A tryptophan on a β-strand marked this site on HisH, a subunit of imidazole glycerol phosphate synthase from Saccharolobus solfataricus. The site also took in two strand tyrosines and a polar loop leading into a helix. The structures and binding effects described here came from prediction, so they are plausible estimates rather than measurements.

Target sequence: MKALVINYGVGNLYSISSALKRVGFEVTIDNKPRNDYDLIVFPGVGAFSAVAEFILRYRELFNDLRRSGTNFLGVCLGMQIMFEKGTEGKESNGLGWFKGIVDKINANVKLPHIGWDLVFEVKDSCELTYGLDKKYVYYVHSYVAYPTSGDYVYMKSQYGIEYPALVCDKNVVGTQFHPEKSSNTGKIFLENLKGWIKR

Starting minibinder, 80 residues long: DPFVDFLRRVLAFLQKNGAGEDIIEDVQRFLDDAENHNPDNDFIAFVIGDLRVFFASDDPTLDEARAELKKFAAAFAASQ

Folding the sequences together gives this model.
């Protein structure tokens, strides 16, 4: 099973690449979208505006790959750029695959949210969420998605407010948490994802 | 704080014995959280369960850390 980790030109991709390899993905890192991959991964590094600018350069190709059935995982920032807009840095358009905006956590809490927190199902268990309900996952973020629909939200967490932890629409999956930093819970998610890709 | 002390000893044993980077980094993240927050019993129980999964193998680099987990888990259960 082949995964392409998109290199935006910033950040360290070792942790997410190693986590994918440990569950049996053959991992390639490249700065351009290509076909012939079972999974394309948007890693959680960089600022929204800079990463969105890079990704939107390839918007048509990413949209074509999505329509043809290529699976996508967005991690943290990578999930956020799948939404319509973000406010980190400057207001910028995302891919618009999920309806909603990404904005700062609107609560009286310490930012960034760093540490372990519960993730919980808000829909019936499915292949992606199996075994994850009420487990701890690792967060490092100041921004969250504010969805305009609950249809694609499968898991939430709470830090001053409730926010989407796992989103899915057809062949596109996003997590606000870092599976590569979430110990055995993160490994379970990546194994679920691998099984879900083969469905 | 017995939980912080436990995590420090586990981390020290894992580093001393050359355990894998992934478990060392995970334990470091547990320790960082415990030092910066006042962890409740639900989080402590989660960490115990998580480390049991890692320490289930027969890997000898885990022997001392496994012994620490067994001792801490018994003390934690007795306090509940």
């Amino acid at each position: 099973m082949k995964a392409l980790v998109i290199n935006y030109g910033v950040g360290n991709l070792y942790s997410i690449s190693s986590a994918l390899k440990r569950v049996g993905f053959e991992v390639t890192i490249d700065n351009k979208p290509r076909n012939d991959y079972d999974l394309i991964v948007f890693p959680g590094v960089g600022a929204f505006s800079a990463v969105a600018e890079f990704i939107l350069r390839y918007r048509e190709l990413f949209n074509d790959l999505r329509r043809s059935g290529t699976n996508f995982l967005g991690v943290c920032l990578g999930m956020q750029i799948m939404f319509e807009k973000g406010t980190e840095g400057k207001e910028s358009n995302g891919l618009g695959w999920f309806k909603g905006i990404v904005d700062k956590i609107n609560a009286n809490v310490k930012l960034p949210h760093i540490g372990w927190d519960l993730v919980f199902e808000v829909k019936d268990s499915c292949e992606l969420t199996y075994g994850l309900d009420k487990k701890y996952v690792y967060y490092v973020h100041s921004y969250v998605a504010y969805p305009t629909s609950g249809d694609y939200v499968y898991m939430k967490s709470q830090y001053g407010i409730e926010y989407p932890a796992l989103v899915c629409d057809k062949n596109v999956v996003g997590t606000q948490f870092h599976p590569e930093k979430s110990s055995n819970t993160g490994k379970i998610f990546l194994e679920n994802l691998k099984g879900w890709i083969k469905r | 704080d017995p939980f912080v002390d436990f995590l420090r000893r586990v981390l020290a044993f894992l580093q001393k014995n050359g355990a894998g980077e992934d478990i060392i980094e995970d334990v470091q993240r547990f320790l960082d959280d415990a030092e910066n927050h006042n962890p409740d019993n639900d989080f402590i129980a989660f960490v115990i369960g998580d480390l049991r999964v890692f320490f289930a193998s027969d890997d000898p680099t885990l022997d001392e850390a496994r012994a620490e987990l067994k001792k801490f888990a018994a003390a934690f259960a007795a306090s509940q």

The binder met the target through its second and third helices. Its Arg29, Phe30, Asp33, Phe43 and Phe46 surrounded the target's Trp116, while its Asp50 hydrogen-bonded to the target's Ser183 and Asn184. Each design was made from and compared with the baseline, the best binder up to that point.

The first design combined Asp22 to Val, Asp42 to Gln and Phe46 to His. Asp22 had rested against the target's Arg22, Asp42 had grazed its Tyr136, and Phe46 had covered its Trp116 and Tyr136. With these mutations, the binder was predicted to bind far less tightly. It had no reliable placement on the target, and the loss could not be assigned to any one change.

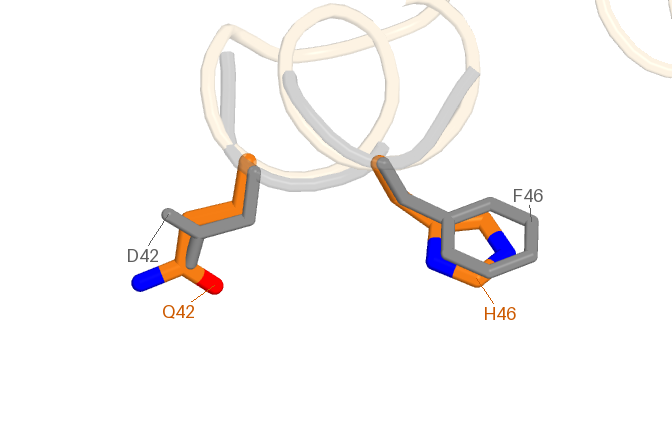
Phe46 to His and Asp42 to Gln, with the old binder overlaid on the new pose, old side chains gray and new ones orange; target residues, elsewhere blue, were too distant to draw. The close-ups each come from a single predicted structure, whose polar contacts are dashed; the text goes by what most predictions agree on, which may be fewer bonds.

The second design carried His37 to Arg, Phe46 to Glu, Asp50 to Tyr and Val53 to Leu. His37, in a loop, had brushed target Ile114, Phe46 had lain on target Trp116 and Tyr136, and Asp50 and Val53 had both met target Asn184. What the set did, basically, was cut predicted binding sharply. Arg37 gained a salt bridge to target Asp117, but Glu46 lost the tryptophan contact, and Tyr50 hydrogen-bonded to target Thr185 and the Tyr136 backbone in place of Ser183 and Asn184. The binder's Arg29 also lost its backbone hydrogen bond to Trp116. The new bonds probably could not repay these losses.

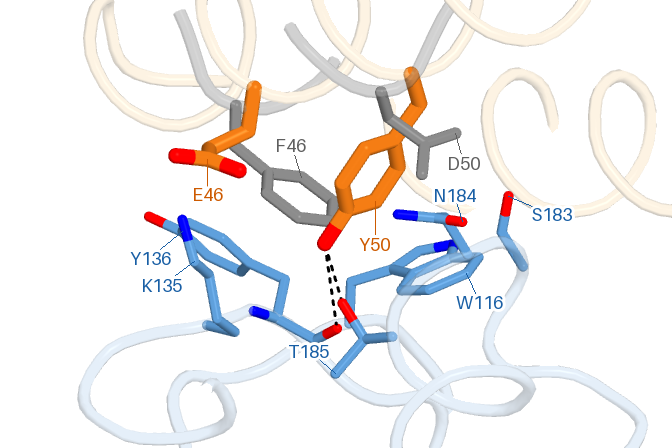
Asp50 to Tyr and Phe46 to Glu, with target Trp116, Tyr136 and Ser183 through Thr185.

Gly20 to Asp altered a binder loop residue that had no lasting contact with the target. Should the starting binder carry this mutation, the prediction ran, its affinity would fall steeply. No dependable binding pose emerged, and the contacts offered no explanation.

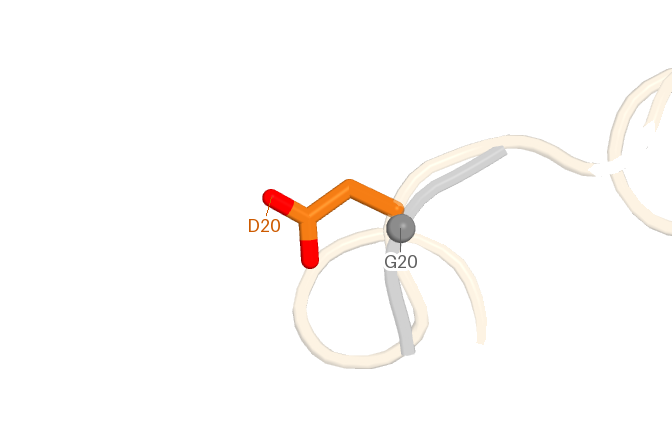
Gly20 to Asp, with the old binder overlaid on the new pose and no target residue in range.

Asp26 to Met replaced a residue of the second helix that had leaned on target Ser183. As a result of the mutation, computed affinity decreased greatly. The binder's position became uncertain, perhaps because a long nonpolar side chain was a poor partner for the serine's polar loop.

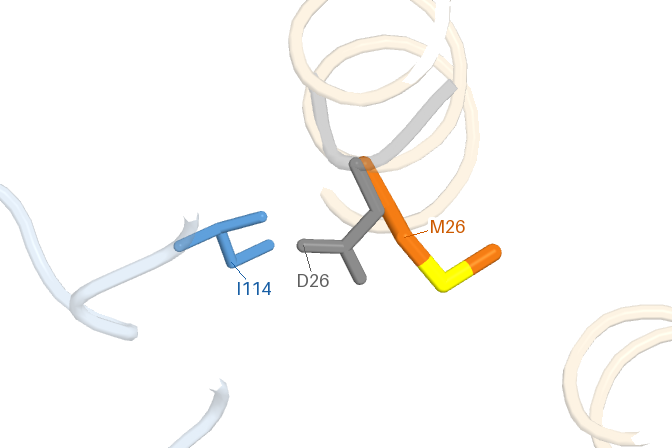
Asp26 to Met, with the old binder overlaid on the new pose and target Ile114 drawn.

Asp50 to Glu lengthened the third-helix acid that had hydrogen-bonded to target Ser183 and Asn184. The note on this mutation was that predicted binding went far down. Glu50 bonded to Ser183 and the backbone of target Asn184 and Thr185, but other bonds to Asn184 disappeared, as did the binder's Phe54 contact there. The extra methylene may have been hard to accommodate with the rest of the starting interface unchanged.

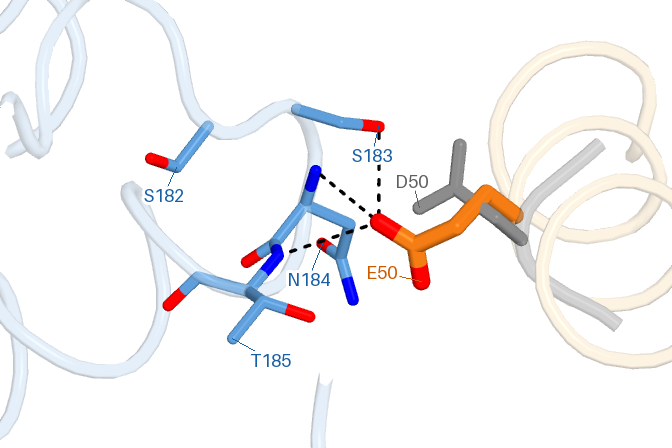
Asp50 to Glu beside target Ser182, Ser183, Asn184 and Thr185.

The next design joined Asp33 to His with Asp42 to Gln, Phe46 to His and Asp50 to Glu. Asp33 had touched target Trp116 and hydrogen-bonded to its backbone, Asp42 and Phe46 had faced target Tyr136, and Asp50 had held target Ser183 and Asn184. It seemed from the prediction that this variant bound more strongly than the baseline, which it replaced. His33 kept the backbone bond and added contact with target Gly115. Gln42 lay against target Leu118 and Tyr136, His46 kept only Tyr136, and Glu50 bonded as it had alone. The binder's His37 also gained a hydrogen bond to the backbone of target Ile114.

Broader contact along the target's strand may explain the gain. Only His33 had not already appeared in a weaker design, but it was never tested alone, so the credit belonged to the combination.

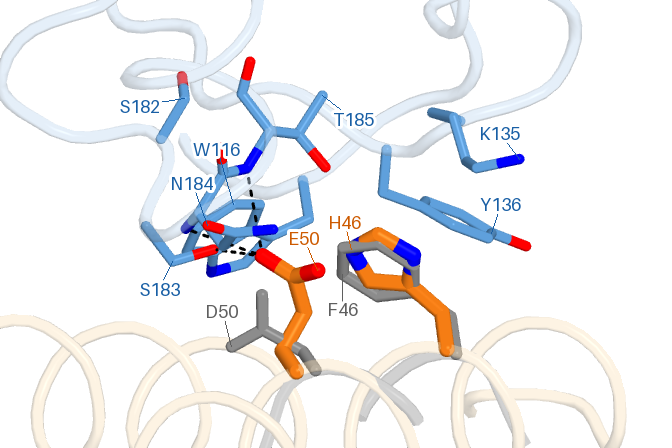
Asp50 to Glu and Phe46 to His, with target Trp116, Tyr136 and Ser182 through Thr185.

Phe43 to Leu changed a third-helix residue that had spanned target Trp116 and Tyr136. With leucine there, the modelled binder appeared to bind less tightly. Leu43 reached only the tyrosine, and the binder's Gln42 slipped off target Leu118. New contacts from binder Glu21 to target Tyr14 and from binder His46 to target Lys135 did not compensate. The broad phenyl ring probably bridged the two aromatics better.

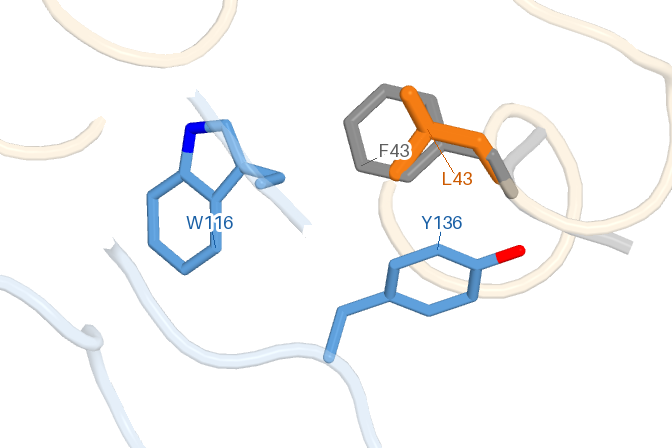
Phe43 to Leu, with target Trp116 and Tyr136.

Gln42 to Ile put a branched hydrocarbon where glutamine had lain across target Leu118 and Tyr136. What this did was reduce predicted binding by a wide margin. Ile42 kept only Tyr136, and the binder's Arg29 and Glu50 lost their hydrogen bonds to the backbone of target Lys181 and Thr185, respectively. Reach seemed to matter more than hydrophobicity here.

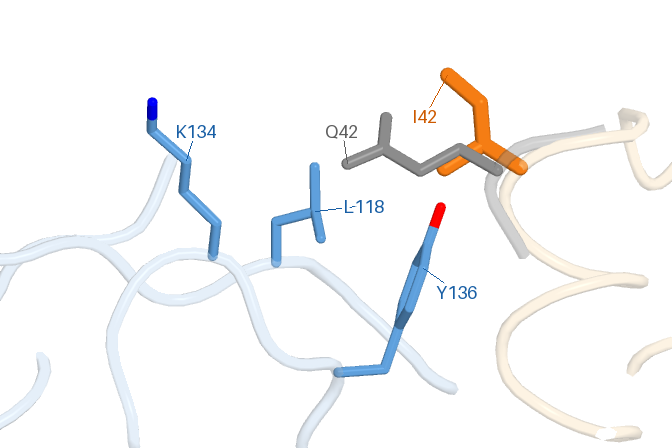
Gln42 to Ile, with target Leu118, Lys134 and Tyr136.

Another design brought together Phe30 to Trp, His33 to Val, Gln42 to Phe and His46 to Phe. The first two positions had contacted target Trp116, and the other two target Tyr136. Should the binder carry all four, its affinity was expected to drop far below the baseline. No credible pose was found. Valine could not supply histidine's side-chain hydrogen bond, and the larger rings may have crowded the interface, but these effects were not separated.

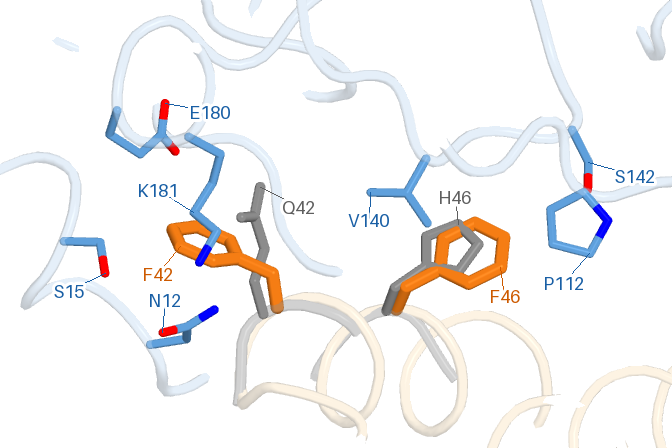
Gln42 to Phe and His46 to Phe, with the old binder overlaid on the new pose near target residues including Pro112, Val140, Glu180 and Lys181.

Gln42 to Arg placed a longer, positively charged side chain where glutamine had met target Leu118 and Tyr136. As a result, predicted affinity increased, and this design became the baseline. Arg42 touched the same two residues, while the binder's His37 lost its bond to the backbone of target Ile114. The contacts alone did not explain the gain, though arginine's flexible stem and flat guanidinium group may suit a leucine and a tyrosine ring.

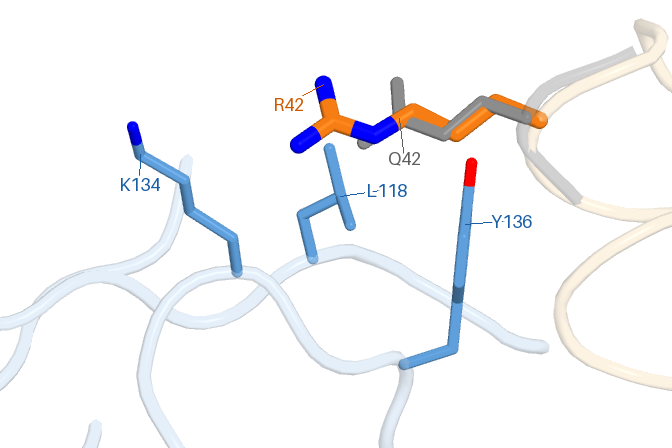
Gln42 to Arg, with target Leu118, Lys134 and Tyr136.

Gly20 to Asp was then made on this baseline, where the loop glycine still had no regular partner on the target. The note this time was that computed binding stayed about where it was, and the baseline was kept. Asp20 made no lasting contact either. Its different outcome in the starting binder suggested that its effect depended on the rest of the sequence.

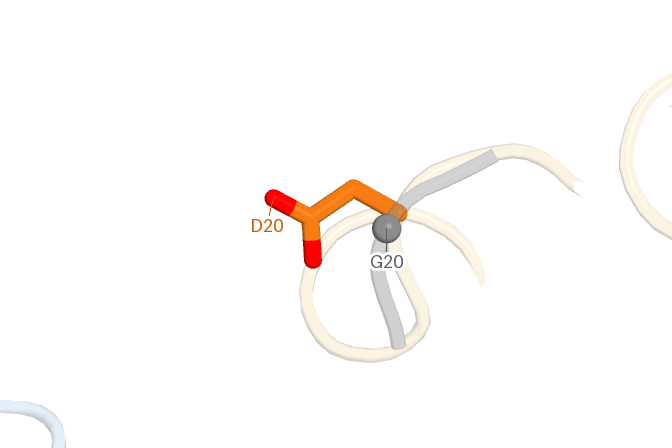
Gly20 to Asp, with no target residue near enough to draw.

Phe30 to Met, Phe43 to Val, His46 to Thr and Glu50 to Leu came as a set. The three rings had together covered target Trp116 and Tyr136, and Glu50 had hydrogen-bonded to target Ser183, Asn184 and Thr185. This variant seemed, by prediction, to bind far less strongly than the baseline. It could not be placed with confidence, plausibly because it gave up aromatic packing and a polar anchor at once.

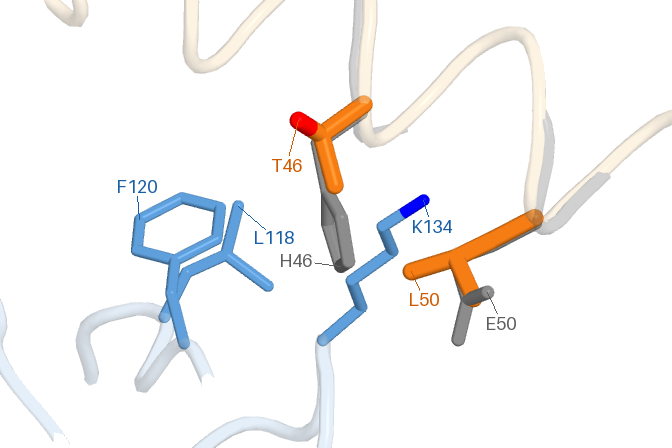
Glu50 to Leu and His46 to Thr, with the old binder overlaid on the new pose near target Leu118, Phe120 and Lys134.

A further design combined Arg29 to Phe, Phe43 to Ile, His46 to Tyr and Glu50 to Tyr. Arg29 had lain against target Trp116, Tyr138 and Lys181 and bonded to that lysine's backbone. Phe43 and His46 had shared target Tyr136, and Glu50 had held target Ser183 through Thr185. With these mutations, the binder appeared in the model to bind much less tightly. Its pose was again unresolved. The rings at 29 and 50 probably could not reproduce the charged side chains' hydrogen bonds, although no mutation was isolated.

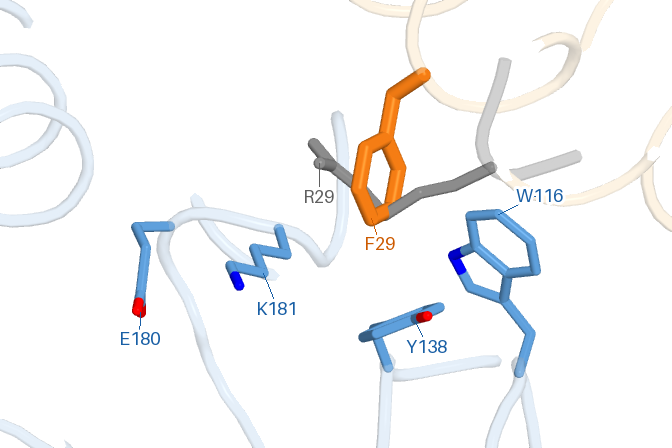
Arg29 to Phe, with target Trp116, Tyr138, Glu180 and Lys181.

Gly20 to Asp was also tried alongside Asp22 to Val and Phe54 to Ser. In the baseline, Gly20 had no stable target contact, Asp22 formed a salt bridge with the target's Arg22, and Phe54 rested on target Ser183. What the trio did was boost predicted binding slightly, and all three were carried forward. Val22 still touched the arginine without the salt bridge, Ser54 only skimmed Ser183, and Asp20 found no steady partner. These contacts did not account for the small gain.

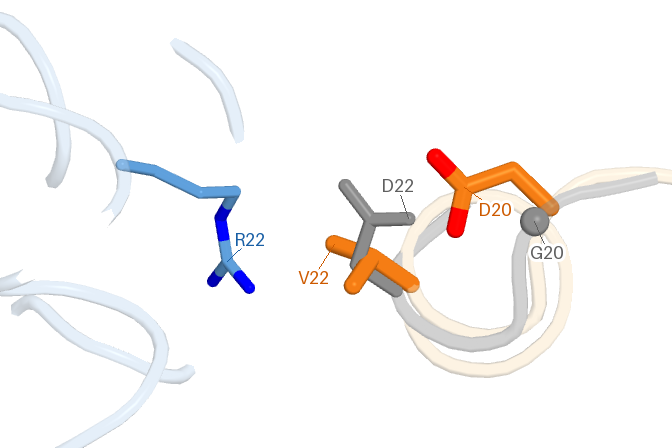
Asp22 to Val and Gly20 to Asp, with the target's Arg22.

That design was the best overall, with a confidently modelled interface and far better predicted binding than the start. It differed from the start by Asp20, Val22, His33, Arg42, His46, Glu50 and Ser54.

Final sequence: DPFVDFLRRVLAFLQKNGADEVIIEDVQRFLDHAENHNPDNRFIAHVIGELRVSFASDDPTLDEARAELKKFAAAFAASQ

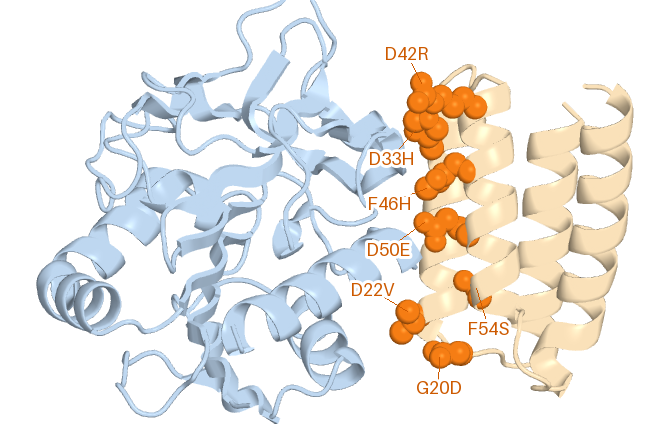
The whole final complex, with the target pale blue, the binder pale orange and side chains that differ from the start as orange spheres.

The predictions favored a binder that enclosed the target's Trp116 and Tyr136 while hydrogen-bonding to its Ser183 through Thr185. On the binder's second helix, that meant a small acid at 26, arginine at 29, phenylalanine at 30, and a side chain at 33 able to bond to the tryptophan's backbone. On the third, it meant phenylalanine at 43 to span both aromatics, a long polar side chain at 42, best of all arginine, a ring at 46 and an acid at 50. His33, His46 and Glu50 were favored as part of a combination, and Glu50 alone was strongly disfavored. Neither the salt bridge at 22 nor the ring at 54 appeared essential. The predictions argued against methionine at 26, isoleucine at 42 and leucine at 43, and against sets of mutations that stripped the central hydrogen bonds while reshaping the aromatic packing.